A tryptophan on a loop of the Pediococcus head-tail adaptor protein marks this site, which also takes in a helix and the face of several strands. The binder is a helical minibinder of 70 residues. Nothing here is measured; every structure and outcome is predicted.

Target sequence: MKGINYSRLDFKIELGNQELTNKVNPNTGERVSDFVAKRKIWAAQWSFTVNQNLSLQGLGIKNAVGFVIRHKSLIEQYTYVKYGSELYRIQNIDVDDGSQSNGFDLITCTKEVINHA

Starting binder sequence: SNEEDEQDEFEKALLKLKTKAQKRFLRNQVRNSPNPEEYQEALKKVEEQIDRDFRAEYERIERRRRRRHQ

Backbone model:
């Protein structure tokens, strides 16, 4: 069975940032930060292979995930991706420097634990 | 058909971009660690695995194309 199909961008992700809200954690009295979406875009997912992940253990890297989108300007200002119930911290964005009209961006992320329960 | 050949070229282009992105991500993670030199051998091994996986997938796409044109 094939992994992620790079030729299809068939689900949506949200790009945005963590921002303080007006909600208050009743146990601490502190304001809660939450993800605020700024853009919603079509994407596909990629990840490291099983063998690559075994080698990543030597680097201490866990939960690396990538998303591919059609090229968009000004996305470097976002630091998070949300997909479903999962939040991902953006680590780098790589641009295809071929045709700009048909170019893609790769957004490389690490999975974030959401602790605002 | 031309559409299948175009799809193969598209997949190869994305594969190249993915390989570049994976290596850049890893290099940045190591560079930003407390002891970058400690991880250089492990980084080399992961990059070699990424290159092997790239070559294997590129060849699978090419075999698919060759079979289509027999």
């Amino acid at each position: 069975m094939k992994g992620i199909n790079y030729s299809r961008l068939d689900f949506k992700i949200e790009l945005g940032n963590q921002e303080l809200t007006n909600k208050v954690n009743p146990n601490t009295g502190e304001r809660v930060s939450d993800f605020v979406a700024k853009r919603k875009i079509w994407a596909a997912q990629w990840s490291f292979t099983v063998n690559q992940n075994l080698s990543l253990q030597g680097l201490g890297i866990k939960n690396a995930v990538g998303f591919v989108i059609r090229h968009k300007s000004l996305i470097e200002q976002y630091t998070y991706v949300k997909y479903g119930s999962e939040l991902y911290r953006i680590q780098n964005i790589d641009v295809d420097d071929g045709s700009q009209s048909n170019g893609f961006d790769l957004i490389t992320c690490t999975k974030e634990v959401i602790n605002h329960a | 058909s031309n559409e299948e050949d175009e799809q193969d070229e598209f997949e190869k282009a994305l594969l190249k971009l993915k390989t570049k992105a994976q290596k850049r991500f890893l290099r940045n993670q190591v560079r930003n660690s407390p002891n970058p030199e400690e991880y250089q051998e492990a980084l080399k091994k992961v990059e070699e695995q990424i290159d092997r996986d790239f070559r294997a997938e590129y060849e699978r796409i090419e075999r698919r194309r060759r079979r289509r044109h027999q």

The binder's first helix lies across the target's strands and that tryptophan, W46. Its second helix runs along the target helix bearing Q52, S55, L56 and L59.

## Candidate 1: F54->Y

Status of F54->Y: predicted affinity retained from the running best, here the starting design. Neither ring at this second-helix position keeps a contact with the target, so the added hydroxyl presumably has little to act on. The change is not kept.

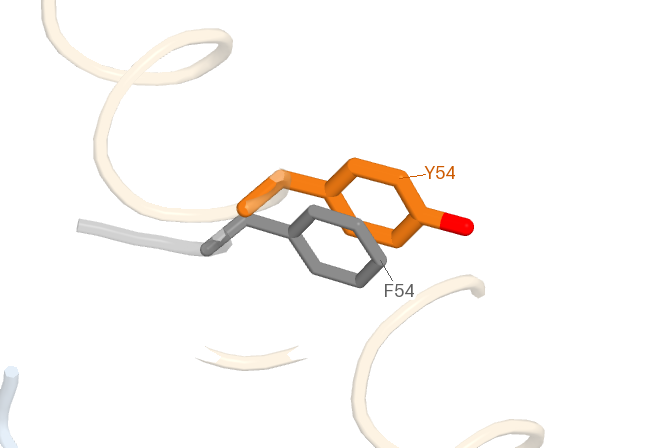
F54->Y, with the old side chain gray and the new one orange; target residues, blue in close-ups, are too distant to appear here. The close-ups each come from a single predicted structure, whose polar contacts are dashed; the description keeps to bonds found in a majority of the models.

## Candidate 2: V46->K + I50->T

The V46->K + I50->T variant is predicted to bind about equally well. On the second helix, V46 rests against target S55, L56 and L59, whereas lysine hydrogen-bonds to the backbone of target N53. Threonine gives up the isoleucine's contact with target Q52. The binder shifts, and gains and losses along its first helix may cancel. Neither change is kept.

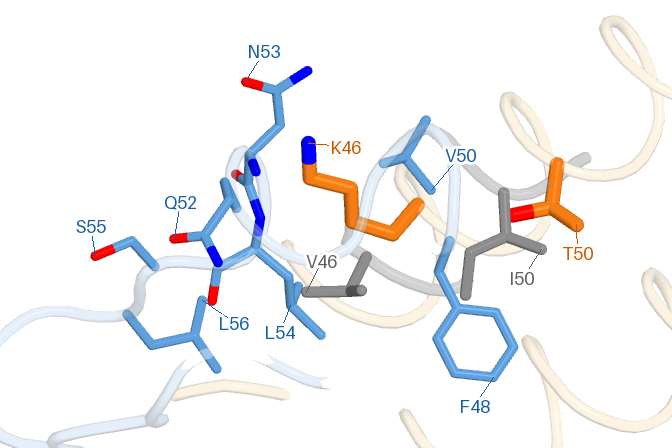
V46->K + I50->T beside target Q52, N53, S55 and L56.

## Candidate 3: F25->S

The F25->S variant is set against the running best, and its modelled binding is found to be inferior. F25 reaches from the first helix into a largely nonpolar pocket of target F48, I61, A64, Q91, T108 and T110. Small, polar serine probably leaves that space unfilled, though the variant cannot be placed reliably. F25 stays.

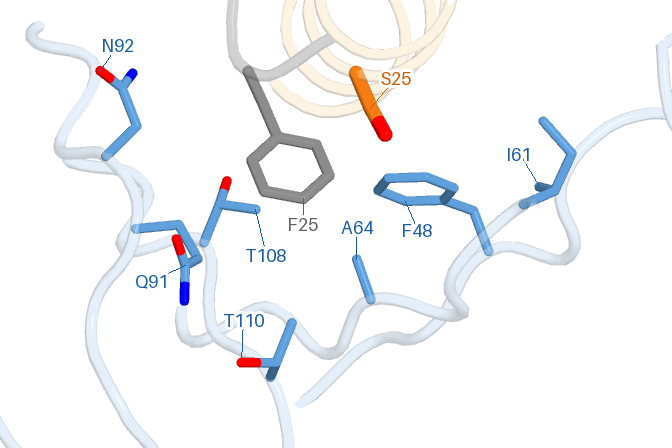
F25->S among target F48, I61, A64, Q91, T108 and T110.

## Candidate 4: A42->E

Seemingly, the A42->E variant's computed affinity is about the same as that of the running best. Both residues touch target L59 from the second helix, the glutamate's carbon stem perhaps standing in for alanine's methyl group. A42 stays.

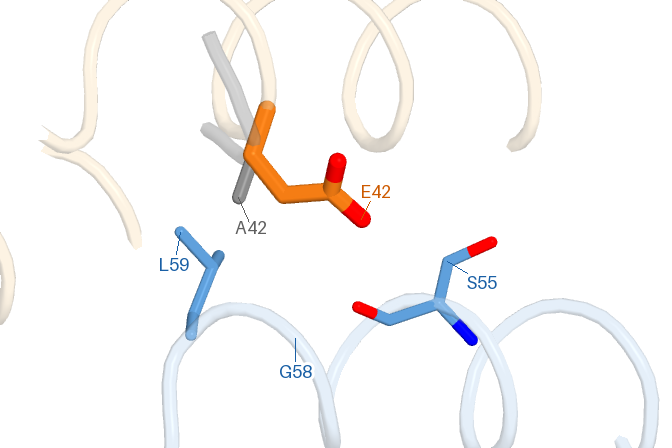
A42->E near target S55, G58 and L59.

## Candidate 5: E11->Q + L14->V + L26->G

Judged against the running best, E11->Q + L14->V + L26->G confers greatly diminished predicted binding. On the first helix, E11 only grazes target K2, while L14 meets target V68 and L26 meets target L56. The variant has no dependable pose. Lost nonpolar bulk and a helix loosened by glycine are plausible causes, but they cannot be separated. The set is dropped.

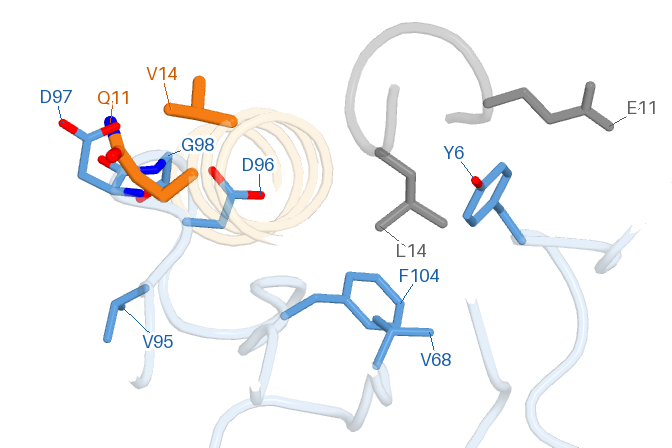
E11->Q + L14->V, laid onto the earlier pose, near target Y6, V68 and F104.

## Candidate 6: F25->M + L43->H

Status of F25->M + L43->H: predicted affinity sharply diminished versus the running best. Flexible methionine may fill the target's pocket less well than the ring does. L43 only skims target L59, but histidine could disturb the second helix. With the variant's placement uncertain, neither change can be singled out, and neither is kept.

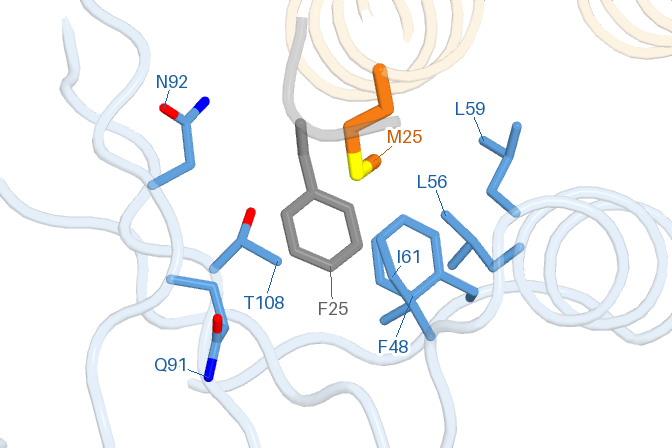
F25->M among target F48, L56, I61, Q91 and T108.

## Candidate 7: A21->H + F25->N + Y39->I

The A21->H + F25->N + Y39->I variant is expected to bind far worse. Binder A21 sits against target D94 and L106, where histidine may be too large. The other changes remove the pocket's phenyl ring and the second-helix tyrosine lying on target L59. Any of these could contribute, and no trustworthy pose emerges. The running best stands.

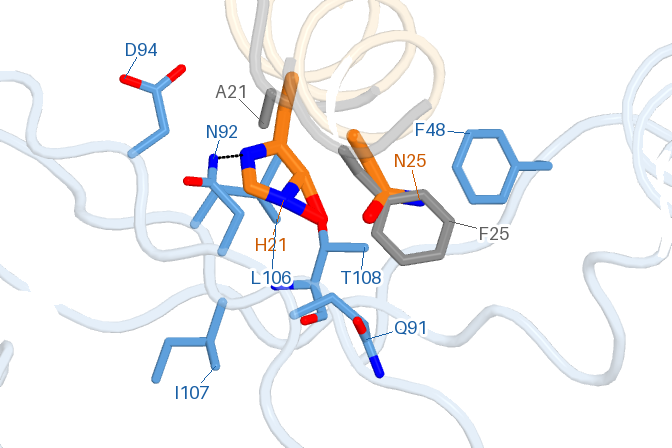
A21->H + F25->N beside target F48, Q91, D94, L106 and T108.

## Candidate 8: E11->L + L14->F + Q22->R

Set against the running best, the E11->L + L14->F + Q22->R variant is inferior in modelled binding. Binder Q22 lies against target W46 and F48 and hydrogen-bonds to target Q52, a setting that may not accommodate a long, charged arginine. Yet the peripheral E11 changes too, as does L14 beside target V68, and the new contacts are unresolved. The set is dropped with the cause left open.

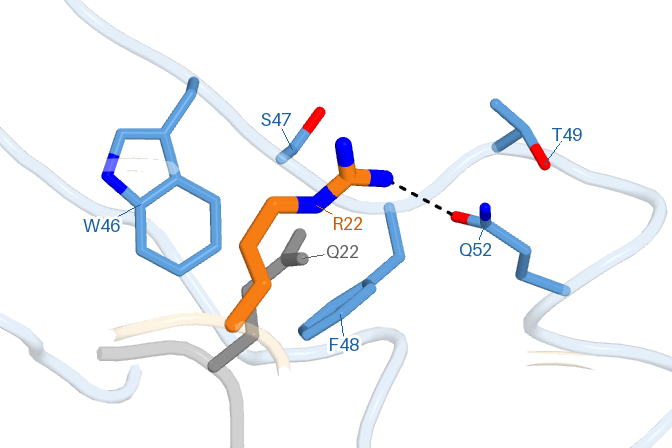
Q22->R next to target W46, F48 and Q52.

## Candidate 9: F10->G

Seemingly, the F10->G variant's computed affinity is higher than that of the running best. Early in the first helix, F10 leans on target F104; glycine loses that contact, while binder L17 gains one with target V95. Removing the ring may let the helix settle differently, though the contacts do not fully explain the gain. F10->G is carried forward.

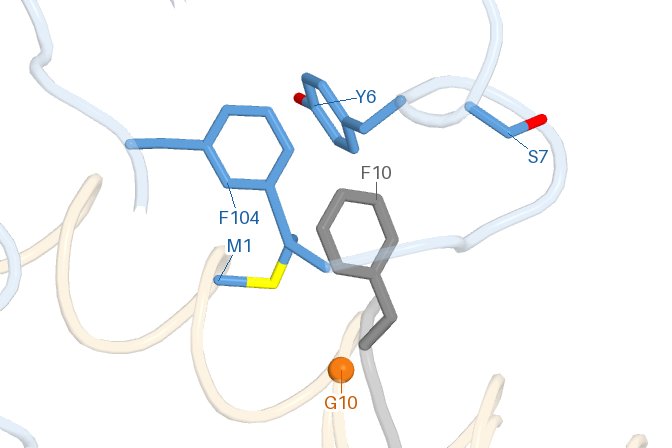
F10->G near target M1, Y6, S7 and F104.

## Candidate 10: L14->R + L26->Q + D53->N

Judged against the new running best, L14->R + L26->Q + D53->N confers much weaker predicted binding. Binder L14 touches target Y6 and V68, L26 touches target L56, and D53 hydrogen-bonds from the second helix to target T49 and Q52. Putting charged or polar groups against nonpolar surface is a likely cost, but the variant's pose is too uncertain to apportion blame. None is kept.

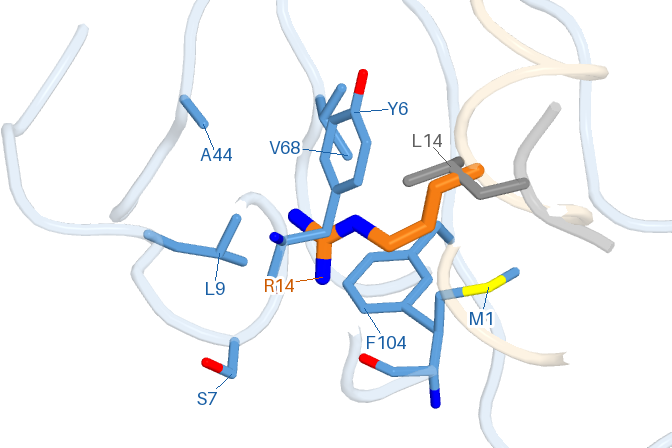
L14->R, laid onto the earlier pose, among target Y6, V68 and F104.

## Candidate 11: L14->F + Q22->F + N32->E

Status of L14->F + Q22->F + N32->E: predicted affinity improved over the running best. Where L14 meets target Y6 and V68, phenylalanine reaches target I4, V68, F104 and L106. Binder F22 gives up glutamine's hydrogen bond but lies against target W46, F48, Q52 and L56. Position 32 has no lasting contact either way.

Elsewhere, binder A21 gains contact with target W46, and binder F25 loses target F48. Broader nonpolar burial by the new first-helix rings is the likely benefit, although neither is tested alone. All three changes are carried forward.

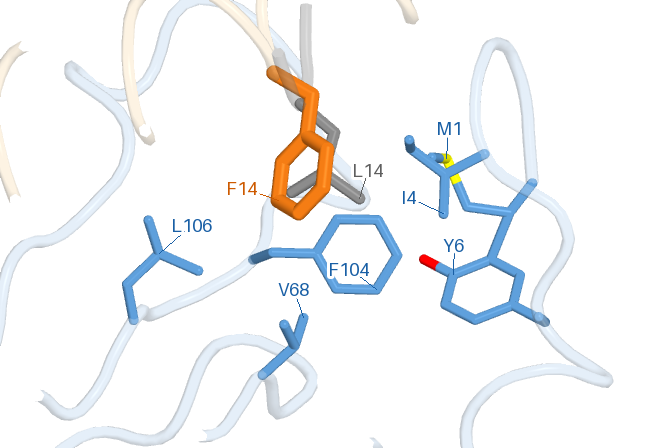
L14->F among target I4, Y6, V68, F104 and L106.

## Candidate 12: K18->Q + N28->S

The K18->Q + N28->S variant is predicted to bind better. Glutamine keeps the lysine's contacts with target W46 and L106 and adds a hydrogen bond to target Q52. Farther along the first helix, position 28 only brushes target Q91 and N92, before and after. The new bond, made by a neutral side chain beside nonpolar surface, is a plausible but unisolated cause. Both changes are carried forward.

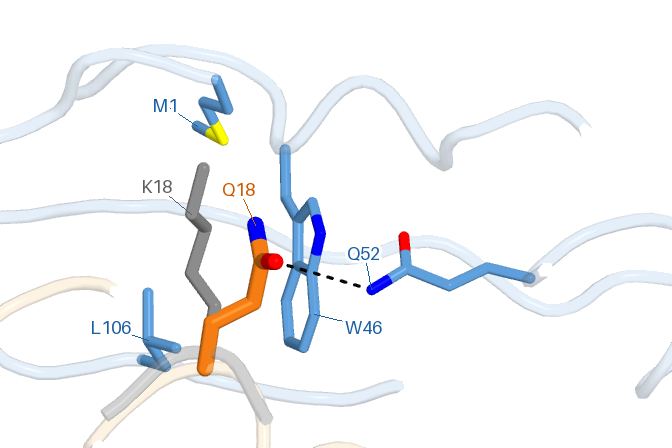
K18->Q beside target W46, Q52 and L106.

## Candidate 13: A21->V

The A21->V variant is set against the running best, and its modelled binding is found to be far inferior. Alanine fits against target W46, D94 and L106, whereas valine loses L106. Binder Q18 also parts from target L106, L17 from target D94, and K20 from the backbone of target V95. The branched side chain appears to prop the first helix away from the strands. A21 stays.

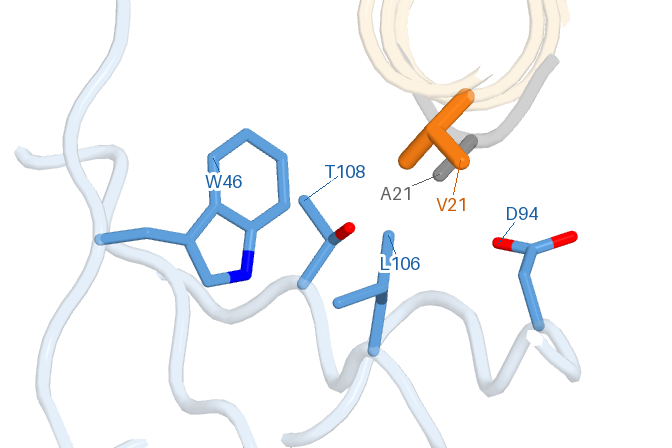
A21->V against target W46, D94, L106 and T108.

## Candidate 14: E9->L + F54->Y + E57->K

Seemingly, the E9->L + F54->Y + E57->K variant's computed affinity is about level with that of the running best. Binder position 9 loses a faint touch on target Q100, position 57 gains one on target T49, and position 54 remains uninvolved. These positions are probably too peripheral to matter much. None of the changes is kept.

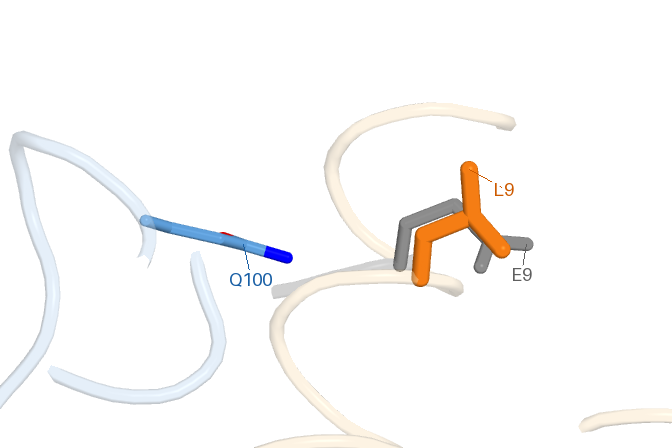
E9->L near target Q100.

## Candidate 15: Y39->V + L43->D

Judged against the running best, Y39->V + L43->D confers greatly diminished predicted binding. Valine hardly reaches target L59, on which the tyrosine rests, and aspartate brings a charge near that same leucine. The first helix gains new hydrogen bonds, but binder F22 loses target W46 and Q29 loses its bond to target Q91. This suggests that the second helix helps position the first. The pair is dropped.

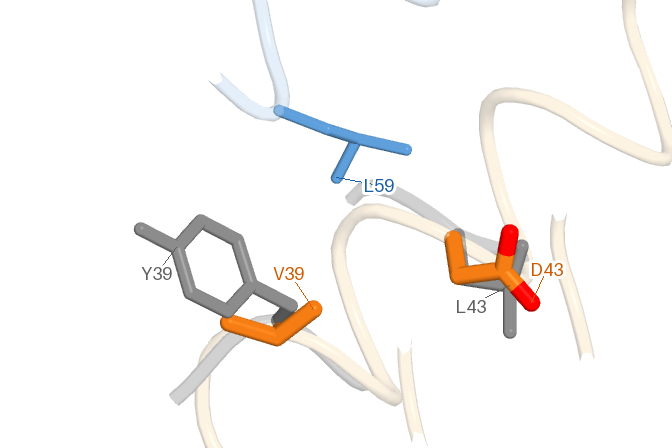
Y39->V + L43->D beside target L59.

## Candidate 16: D53->E

Status of D53->E: predicted affinity retained from the running best. Binder D53 now hydrogen-bonds to target N51, and glutamate preserves that bond while lying against the same residue. Either acid seems able to do the job, and D53 stays.

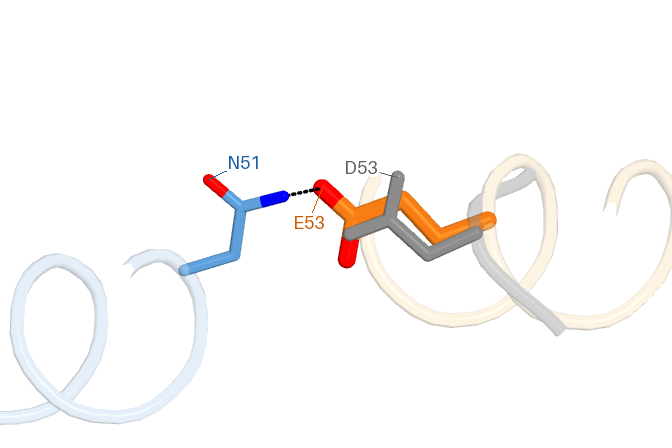
D53->E next to target N51.

## Candidate 17: D8->L + A21->K + L26->Y

The D8->L + A21->K + L26->Y variant is expected to bind far worse. Binder D8 has no regular partner, A21 sits against target W46, D94 and L106, and L26 meets target L59. No reliable placement is found for the variant. Crowding by lysine would agree with the valine result at position 21, though the other changes may contribute. The set is dropped.

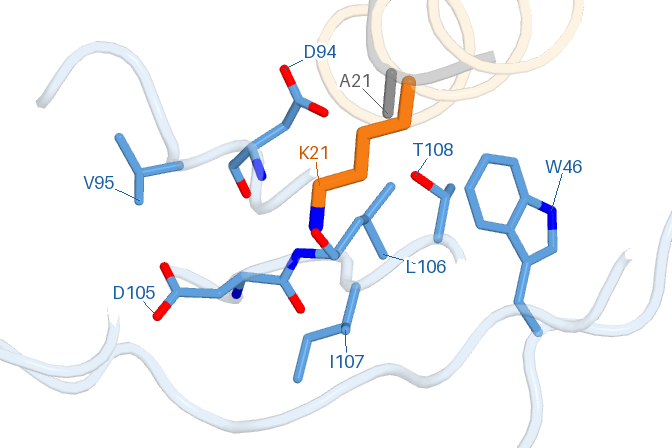
A21->K, laid onto the earlier pose, among target W46, D94, L106 and T108.

## The resulting design

The best design is candidate 12, which carries F10->G + L14->F + K18->Q + Q22->F + N28->S + N32->E. It is predicted to bind far better than the start, and its interface is modelled with confidence.

Final binder sequence: SNEEDEQDEGEKAFLKLQTKAFKRFLRSQVRESPNPEEYQEALKKVEEQIDRDFRAEYERIERRRRRRHQ

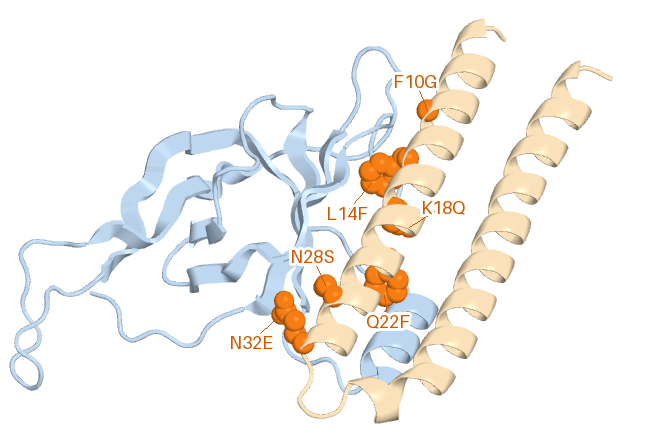
The whole complex, with the target pale blue, the binder pale orange and side chains that differ from the start as orange spheres.

The predictions favor a first helix that presents aromatic rings on either side of a very small residue. Binder F14 covers target V68, F104 and L106; F22 meets target W46, F48 and L56; and F25 fills the pocket around target I61, A64 and T108. A21 fits between them, against target W46, D94 and L106. Single changes support A21 and F25, whereas the evidence for F14, Q18 and F22 comes from combinations.

Polar side chains border this core. Binder Q18 hydrogen-bonds to target Q52, K20 to the backbone of target V95 and Q29 to target Q91, while R24 forms a salt bridge with target D94; the last three are untested. On the second helix, the predictions favor keeping bulky Y39 and L43 near target L59, and they tolerate the changes tried at positions 42, 46, 50, 53, 54 and 57.

They favor glycine over phenylalanine at binder position 10. They weigh against enlarging A21, removing the ring of F25 and, on the less direct evidence of combined changes, placing small or polar residues at positions 14 and 26.